Fitting an antibody to a charged patch on a YkoF domain

Charged side chains are comfortable in water, and a binder that covers them has to offer something in return. That is the problem at this site, where glutamates, arginine and lysine share a largely helical surface with alanines and a tyrosine. The target is a thiamin/hydroxymethyl pyrimidine-binding YkoF putative domain-containing protein from Bacillota, possibly just one domain of it.

Target sequence: MALLTAEVSLYPQKTTNASRIISDSLESLNRYNLQTNVGPISTMLQGTEEEVWAGLKALFDRAREKSEVSMVVTISNAAG

Starting antibody Fv: VH: EVKLQESGPSLVKPSQTLSLTCSVTGDVKQFNGWSWIRQFPGNRLEYMGFVSINGSAEYNPSLKSRISITRDTSKNQYYLDLNSVTTEDTAVYYCANPSLDYWGQGTTVTVSS VL: DIELTQSPATLSVTPGNSVSISCRASQSDEDEILAKFFFWYQQKSHESPRLLIKYASKLESGIPSRFSGSGSGTDFTLSINSVETEDLAVYFCQQRSPDPTTFGGGTKLEIK

Here is the predicted structure of the unmutated complex.
């Protein structure tokens, strides 16, 4: 199975609790078989196509329950 | 490669707490947590829950009031505590990664007076 | 919870023949992701389960090509072409989404 790498930045809007919303939303990734690296401005995800796409959707869905949110994603199959 | 090994008592009395340890060696850094699964006599499998390396845990609702899964990342050990056991908790207990690709050998626990 | 119903409960087969094992989910999930997180396991006597098929149809590394998986919606199938004596085992289906993870009741494959 080919690996994908995704860099994701999550921007909760119209809220005073942005960092809490981000950290709560990142917990939704735990059930997926993903390597994650949480950085200061973005999070890197790596895994199979199935795990990465499902993880990205879960992340967005969890965040939009709590605020209006923008999510920026860069996806690459050139991981390595 | 990763290797998982369950350990703990093989016999527990009713009403006591069942405590098991999962020890993980090898390429552990590629995994973000560890799960527990049990297999009853007659082959039925039940997913119990998991703990992430960050310490957050999620549990099967059927066990939520009795289960605790914790970790010690410095030892690469992950712990299952199941409170107030009955004979219905007799099973083989496995640890595994969350996507259930890698399983331990399993440890048999009998709940009997 | 998604209930997975396997059929048949037991199969007896002569080596060289082919078999299929069925697994039916009690309902489809929102966004139809059940097939994306559907798995098949083999468990031989006194062993832990071994992953055979991931994501409904993808063969796990190291598994013989005589094993295959298919399915969509709520109906999934594990096929074993030209069964060998080493295939004596119990076979389980498993879904990982939606929560909680559930397993089928198992299908015991016996050799005639």
């Amino acid at each position: 199975m080919a690996l994908l790498t995704a860099e994701v930045s999550l921007y909760p809007q119209k809220t005073t609790n942005a960092s809490r919303i981000i950290s709560d939303s990142l917990e939704s990734l735990n059930r997926y078989n993903l390597q994650t690296n949480v950085g200061p401005i973005s999070t890197m995800l790596q895994g199979t196509e199935e795990e990465v796409w499902a993880g990205l959707k879960a992340l967005f869905d969890r965040a939009r329950e709590k605020s209006e949110v923008s999510m920026v994603v860069t996806i690459s199959n050139a991981a390595g | 490669e990763v290797k998982l090994q369950e350990s703990g008592p093989s016999l527990v009395k009713p009403s006591q707490t069942l405590s098991l340890t999962c020890s993980v060696t090898g390429d552990v850094k590629q995994f973000n947590g560890w799960s527990w699964i049990r297999q009853f006599p007659g082959n039925r499998l039940e997913y119990m829950g998991f703990v992430s390396i960050n310490g957050s845990a999620e549990y099967n609702p059927s066990l939520k009031s009795r289960i605790s899964i914790t970790r010690d990342t410095s030892k690469n050990q992950y712990y299952l505590d199941l409170n107030s056991v009955t004979t219905e908790d007799t099973a083989v207990y496995y640890c595994a990664n969350p996507s259930l690709d890698y399983w331990g050998q399993g440890t048999t626990v009998t709940v009997s007076s | 919870d998604i209930e997975l119903t396997q059929s048949p409960a037991t199969l007896s087969v002569t080596p060289g023949n082919s078999v299929s094992i069925s697994c039916r989910a009690s309902q489809s999930d929102e966004d139809e992701i059940l097939a994306k997180f559907f798995f098949w396991y083999q468990q031989k006597s006194h062993e832990s389960p071994r992953l055979l098929i991931k994501y409904a149809s993808k063969l796990e590394s190291g598994i013989p090509s005589r094993f295959s998986g298919s399915g969509s919606g709520t109906d999934f199938t594990l096929s074993i072409n030209s069964v060998e004596t080493e295939d004596l085992a119990v076979y389980f289906c498993q879904q990982r989404s939606p929560d909680p993870t559930t397993f089928g009741g198992g299908t015991k494959l016996e050799i005639k």

Every structure and outcome here is computed, and no affinity has been measured. Residues are numbered sequentially along each chain, not by an antibody scheme. Each variant is built on the current lead and compared with it.

1. Are S to E at heavy-chain position 52, F to L at light-chain position 37 and S to T at light-chain position 97 likely to harm binding? Prediction: yes, likely very harmful. In the starting design, heavy-chain S52 rests on target N30, light-chain F37 lies against target Y32 and A54, and light-chain S97 grazes target R31. The variant has no reliable pose, so there are no new contacts to read and no way to single out a swap. The starting design remains the lead.

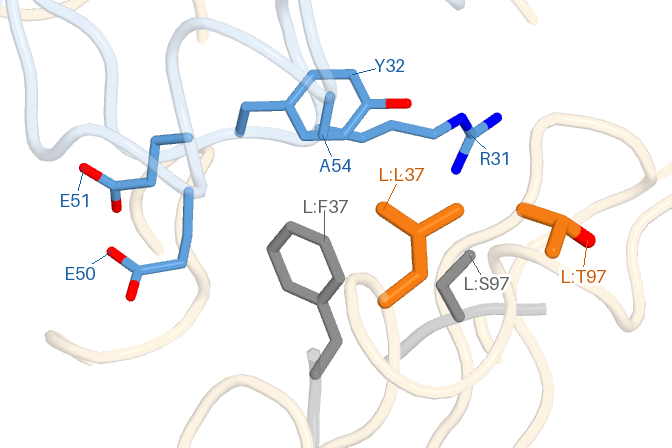
Light-chain F37L and S97T near target R31, Y32, E50, E51 and A54, with old side chains gray, new ones orange and target residues blue. Only one of the repeated predictions is pictured each time, with dashes for its possible hydrogen bonds; the text goes by what most predictions agree on, which may be fewer bonds.

2. Would D to Y at heavy-chain position 101 strengthen the grip on the target? Prediction: no, it weakens it. The aspartate, in CDR-H3, hydrogen-bonds to target N33. Tyrosine is much larger and may not fit, but the modelled complex is too uncertain to show that. The swap is dropped.

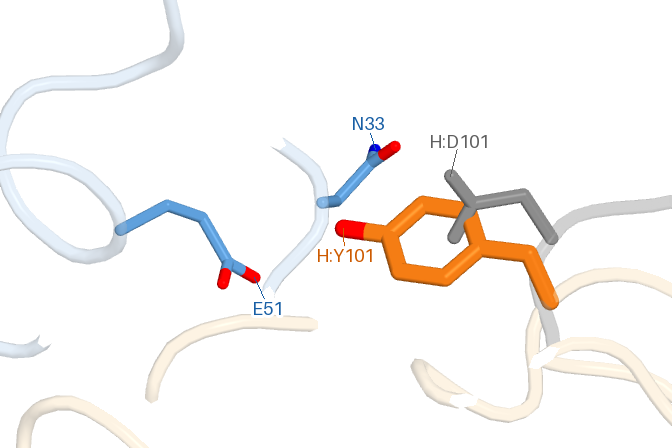
Heavy-chain D101Y with target N33 and E51.

3. Is L to F at light-chain position 34 a favourable change for binding? Prediction: yes, favourable. The leucine in CDR-L1 has no lasting contact, whereas phenylalanine settles against target A54, K57 and A58. Two small alanines and the hydrocarbon stem of a lysine plausibly make a good bed for a flat ring. The gain comes despite losing the bond from heavy-chain D101 to target N33. This variant becomes the current lead.

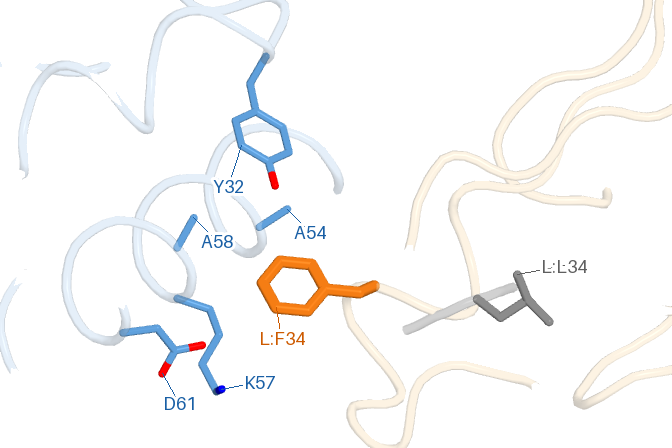
Light-chain L34F with target Y32, A54, K57, A58 and D61, the old binder laid onto the new pose.

4. Is complex formation favoured or disfavoured by N to Q at heavy-chain position 32? Prediction: neither, it is about the same. Both side chains lean on target N30 from CDR-H1. Glutamine keeps the amide and adds one carbon, which this spot seems to accommodate without benefit. The lead keeps its asparagine.

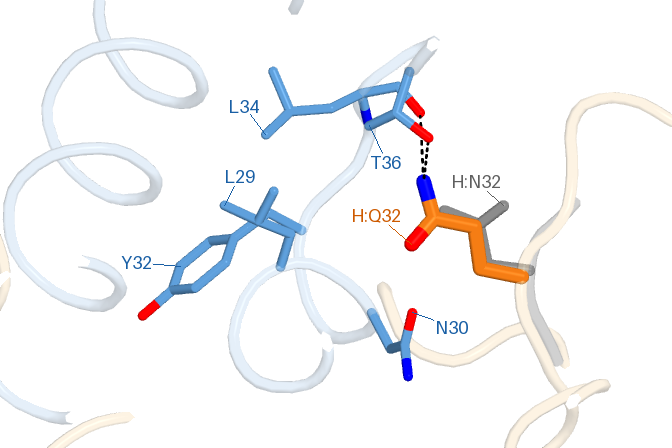
Heavy-chain N32Q with target L29, N30, Y32, L34 and T36.

5. Do three light-chain swaps, D to G at position 31, R to Y at 96 and D to E at 99, make this a weaker binder? Prediction: yes, much weaker. Glycine gives up the aspartate's salt bridge to target K57, and nearby light-chain F34 slips off target A54 and A58. In CDR-L3, Y96 keeps a hydrogen bond to the backbone of target R31 and adds packing on R31 and Y32, while E99 keeps the salt bridge to R31 and adds one to target R62. The CDR-L1 losses may outweigh these gains, though no swap is isolated. None is kept.

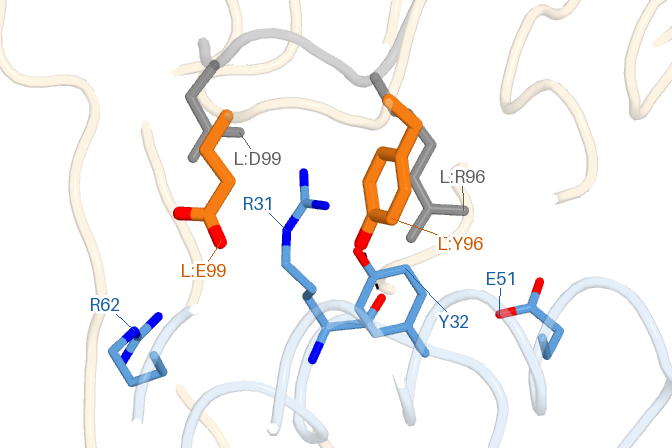
Light-chain R96Y and D99E with target R31, Y32, E51 and R62.

6. Are three heavy-chain swaps, S to T at position 52, S to Y at 56 and P to H at 98, likely to harm binding? Prediction: no, likely beneficial. In CDR-H2, T52 sits against target N30, which serine only brushed, and Y56 trades a hydrogen bond to target E27 for packing on E27 and N30. In CDR-H3, H98 lies on target R31 as proline did, and adds a bond to the N30 backbone that proline's side chain cannot make. Heavy-chain Q30 and N32 also gain hydrogen bonds, to target Q35 and to the backbone of target Y32 and L34, respectively. The three swaps share the credit and enter the current lead together.

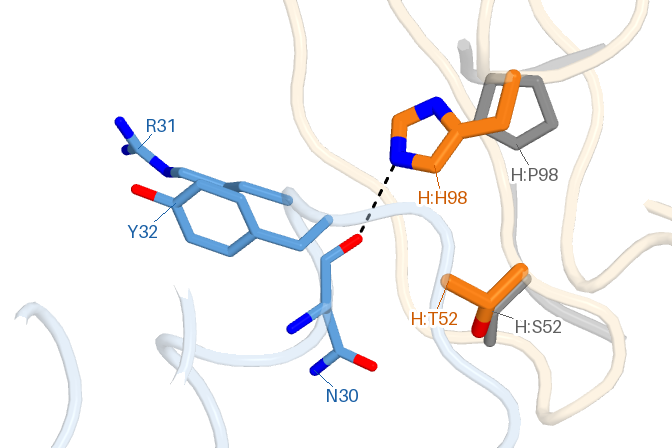
Heavy-chain P98H and S52T with target N30, R31 and Y32, the old binder laid onto the new pose.

7. Would N to K at heavy-chain position 32, with F to D at light-chain position 34 and R to M at light-chain position 96, strengthen the grip? Prediction: no, it weakens it greatly. Lysine touches target L34 and Q35 but loses asparagine's bonds to the target backbone. Aspartate abandons the A54, K57 and A58 patch, whose alanines offer a charge nothing. Methionine packs on target R31 and Y32 but cannot keep the salt bridge to E51. Losing the ring is a plausible cause, given variant 3, but the effects are entangled. The lead stands.

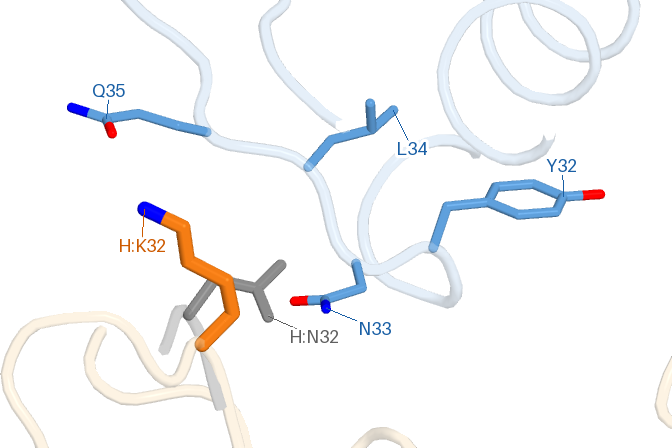
Heavy-chain N32K with target Y32, N33, L34 and Q35.

8. Could P to S at light-chain position 100 be a favourable change? Prediction: yes, favourable. Proline makes no consistent contact. With serine, the CDR-L3 backbone hydrogen-bonds to target R31 at positions 97, 98 and 100, while light-chain D99 loses its salt bridge to that arginine. Light-chain K36 also gains contact with target E50. Removing proline's constraint probably lets the loop wrap its backbone around R31. This is now the current lead.

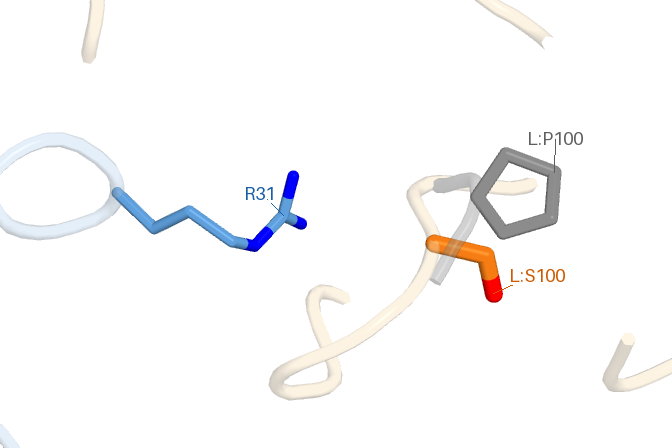
Light-chain P100S with target R31.

9. Is complex formation favoured or disfavoured by F to W at light-chain position 37? Prediction: strongly disfavoured. Both rings touch target Y32, E50, E51 and A54, so the difference shows up in their neighbours. Light-chain F34 leaves target K57 and A58 for Y32, and light-chain K36 loses target E50. The larger ring appears to push CDR-L1 out of its seat. Phenylalanine stays.

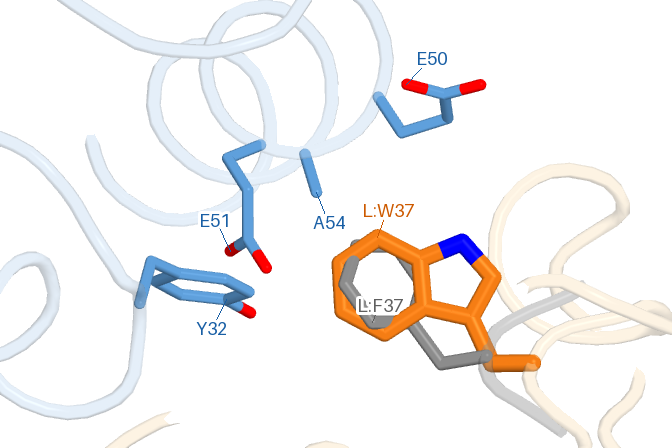
Light-chain F37W with target Y32, E50, E51 and A54.

10. Does R to L at light-chain position 96 make this a weaker binder? Prediction: no, binding is about unchanged. Arginine bonds to the backbone of target R31 and pairs with E51, while leucine simply rests on target Y32. The new hydrophobic contact may compensate, or the salt bridge may be worth little once the cost of shedding water is paid. The lead retains arginine.

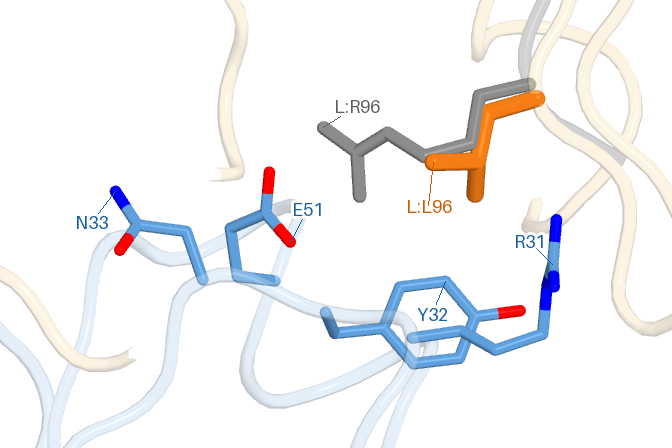
Light-chain R96L with target R31, Y32, N33 and E51.

11. Is N to Q at heavy-chain position 32, tried again on the current lead, likely to be harmful? Prediction: no, likely neutral. Asparagine now bonds to the backbone of target Y32 and L34. Glutamine exchanges those bonds for packing on target L34 and Q35, and heavy-chain Q30 loses its backbone bond to Q35. Apparently these bonds are replaceable. The lead is unchanged.

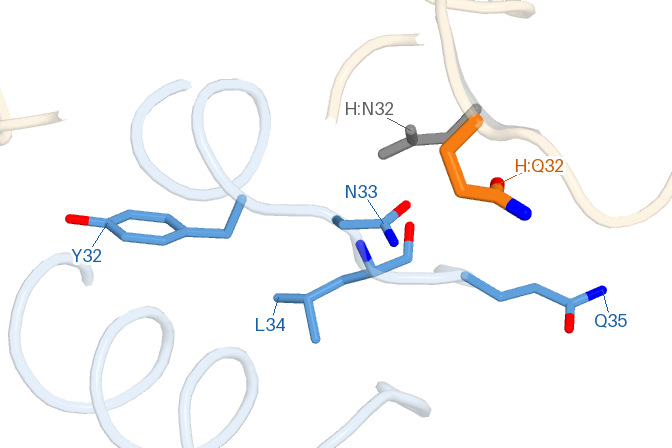
Heavy-chain N32Q with target Y32, N33, L34 and Q35.

12. Would Y to K at light-chain position 55 strengthen the grip? Prediction: no, it weakens it sharply. This CDR-L2 tyrosine lies across target E50 and E51 and hydrogen-bonds to E51. Lysine forms a salt bridge with E50 but lets go of E51, and light-chain D31 loses its salt bridge to target K57. An opposite charge seems a poor substitute for a ring that covers both glutamates and bonds to one. The swap is discarded.

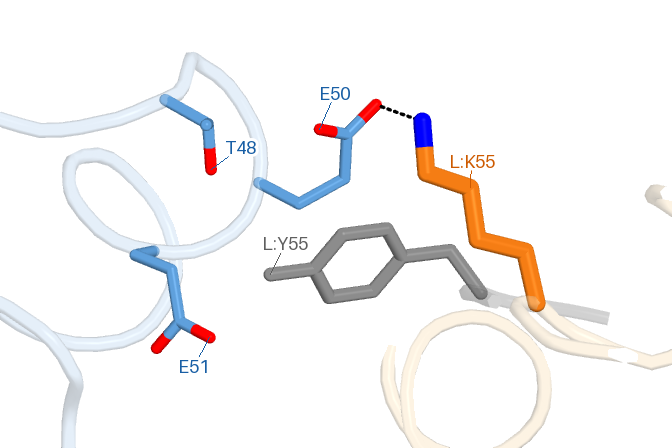
Light-chain Y55K with target T48, E50 and E51.

13. And is Y to H at light-chain position 55 a favourable change? Prediction: no, strongly unfavourable. Histidine keeps an aromatic ring and still touches target E50, but it too loses E51. Light-chain F34 also comes away from target A54 and A58. Together with the lysine result, this suggests that tyrosine's reach to E51 helps hold the light chain in place. Tyrosine stays.

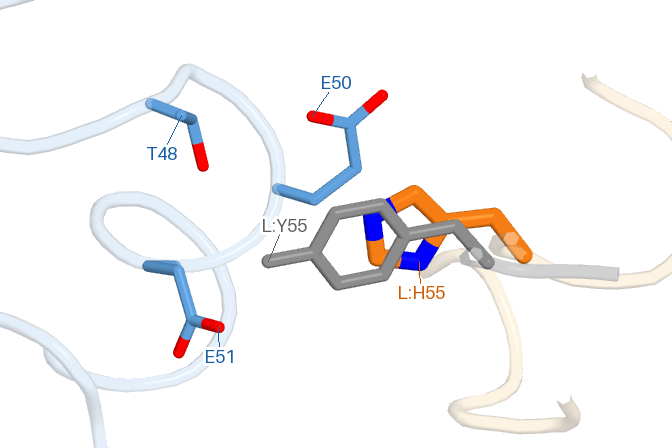
Light-chain Y55H with target T48, E50 and E51.

14. Is complex formation favoured or disfavoured by Y to F at heavy-chain position 56, with R to E at light-chain position 96 and D to F at light-chain position 99? Prediction: disfavoured. F56 covers target E27 and N30 as tyrosine did, and position 99 only skims target R31 before and after. E96 gains a salt bridge to R31, but gives up the bond to its backbone and the pairing with target E51. Since leucine is tolerated at 96, the trouble may be a negative charge near E51, though the contacts do not settle it. The lead holds.

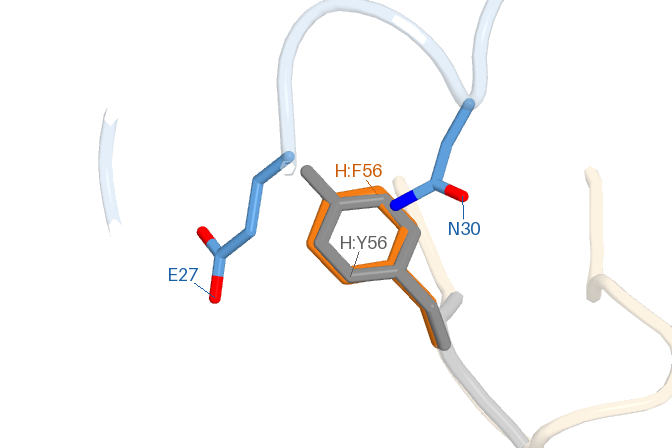
Heavy-chain Y56F with target E27 and N30.

15. Does Y to S at heavy-chain position 56 make this a weaker binder? Prediction: no, binding is roughly unchanged. The ring's packing on target E27 and N30 shrinks to a faint touch on N30. This undoes one swap from variant 6 at little cost, which suggests that heavy-chain T52, H98 or both account for that gain. The lead keeps tyrosine.

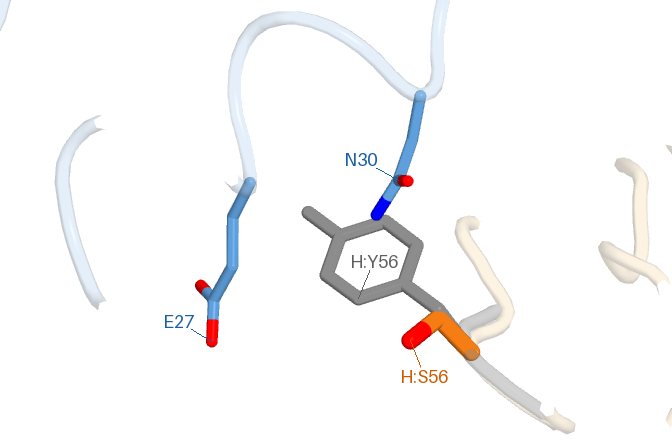
Heavy-chain Y56S with target E27 and N30.

The best design overall is variant 8, carrying heavy-chain S52T, S56Y and P98H and light-chain L34F and P100S. It is predicted to bind far better than the start, with a confidently modelled interface.

Final sequence: VH: EVKLQESGPSLVKPSQTLSLTCSVTGDVKQFNGWSWIRQFPGNRLEYMGFVTINGYAEYNPSLKSRISITRDTSKNQYYLDLNSVTTEDTAVYYCANHSLDYWGQGTTVTVSS VL: DIELTQSPATLSVTPGNSVSISCRASQSDEDEIFAKFFFWYQQKSHESPRLLIKYASKLESGIPSRFSGSGSGTDFTLSINSVETEDLAVYFCQQRSPDSTTFGGGTKLEIK

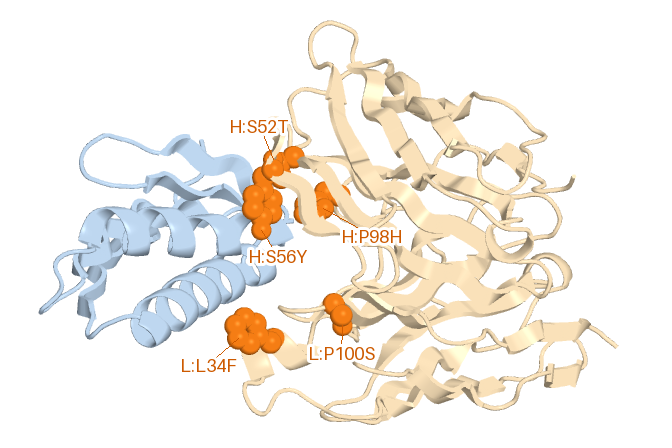
The whole final complex, with the target pale blue, the binder pale orange and the side chains that differ from the start as orange spheres.

So what does this target want? On the light chain, the predictions favour well-fitted aromatics: phenylalanine at 34 over target A54, K57 and A58, phenylalanine at 37 against target Y32 and A54, and tyrosine at 55 reaching target E51. They also favour serine over proline at light-chain 100, with the CDR-L3 backbone bonding to target R31. On the heavy chain, they favour T52 and H98, tested only together, around target N30 and R31. Light-chain D31 is probably worth keeping opposite target K57, although it is never changed alone.

There is room to vary heavy-chain 32 (N or Q), heavy-chain 56 (Y or S) and light-chain 96 (R or L). The predictions argue against tryptophan at light-chain 37, lysine or histidine at light-chain 55 and, on the starting design, tyrosine at heavy-chain 101. Above all, they discourage chasing a new salt bridge at the expense of the light chain's aromatic contacts.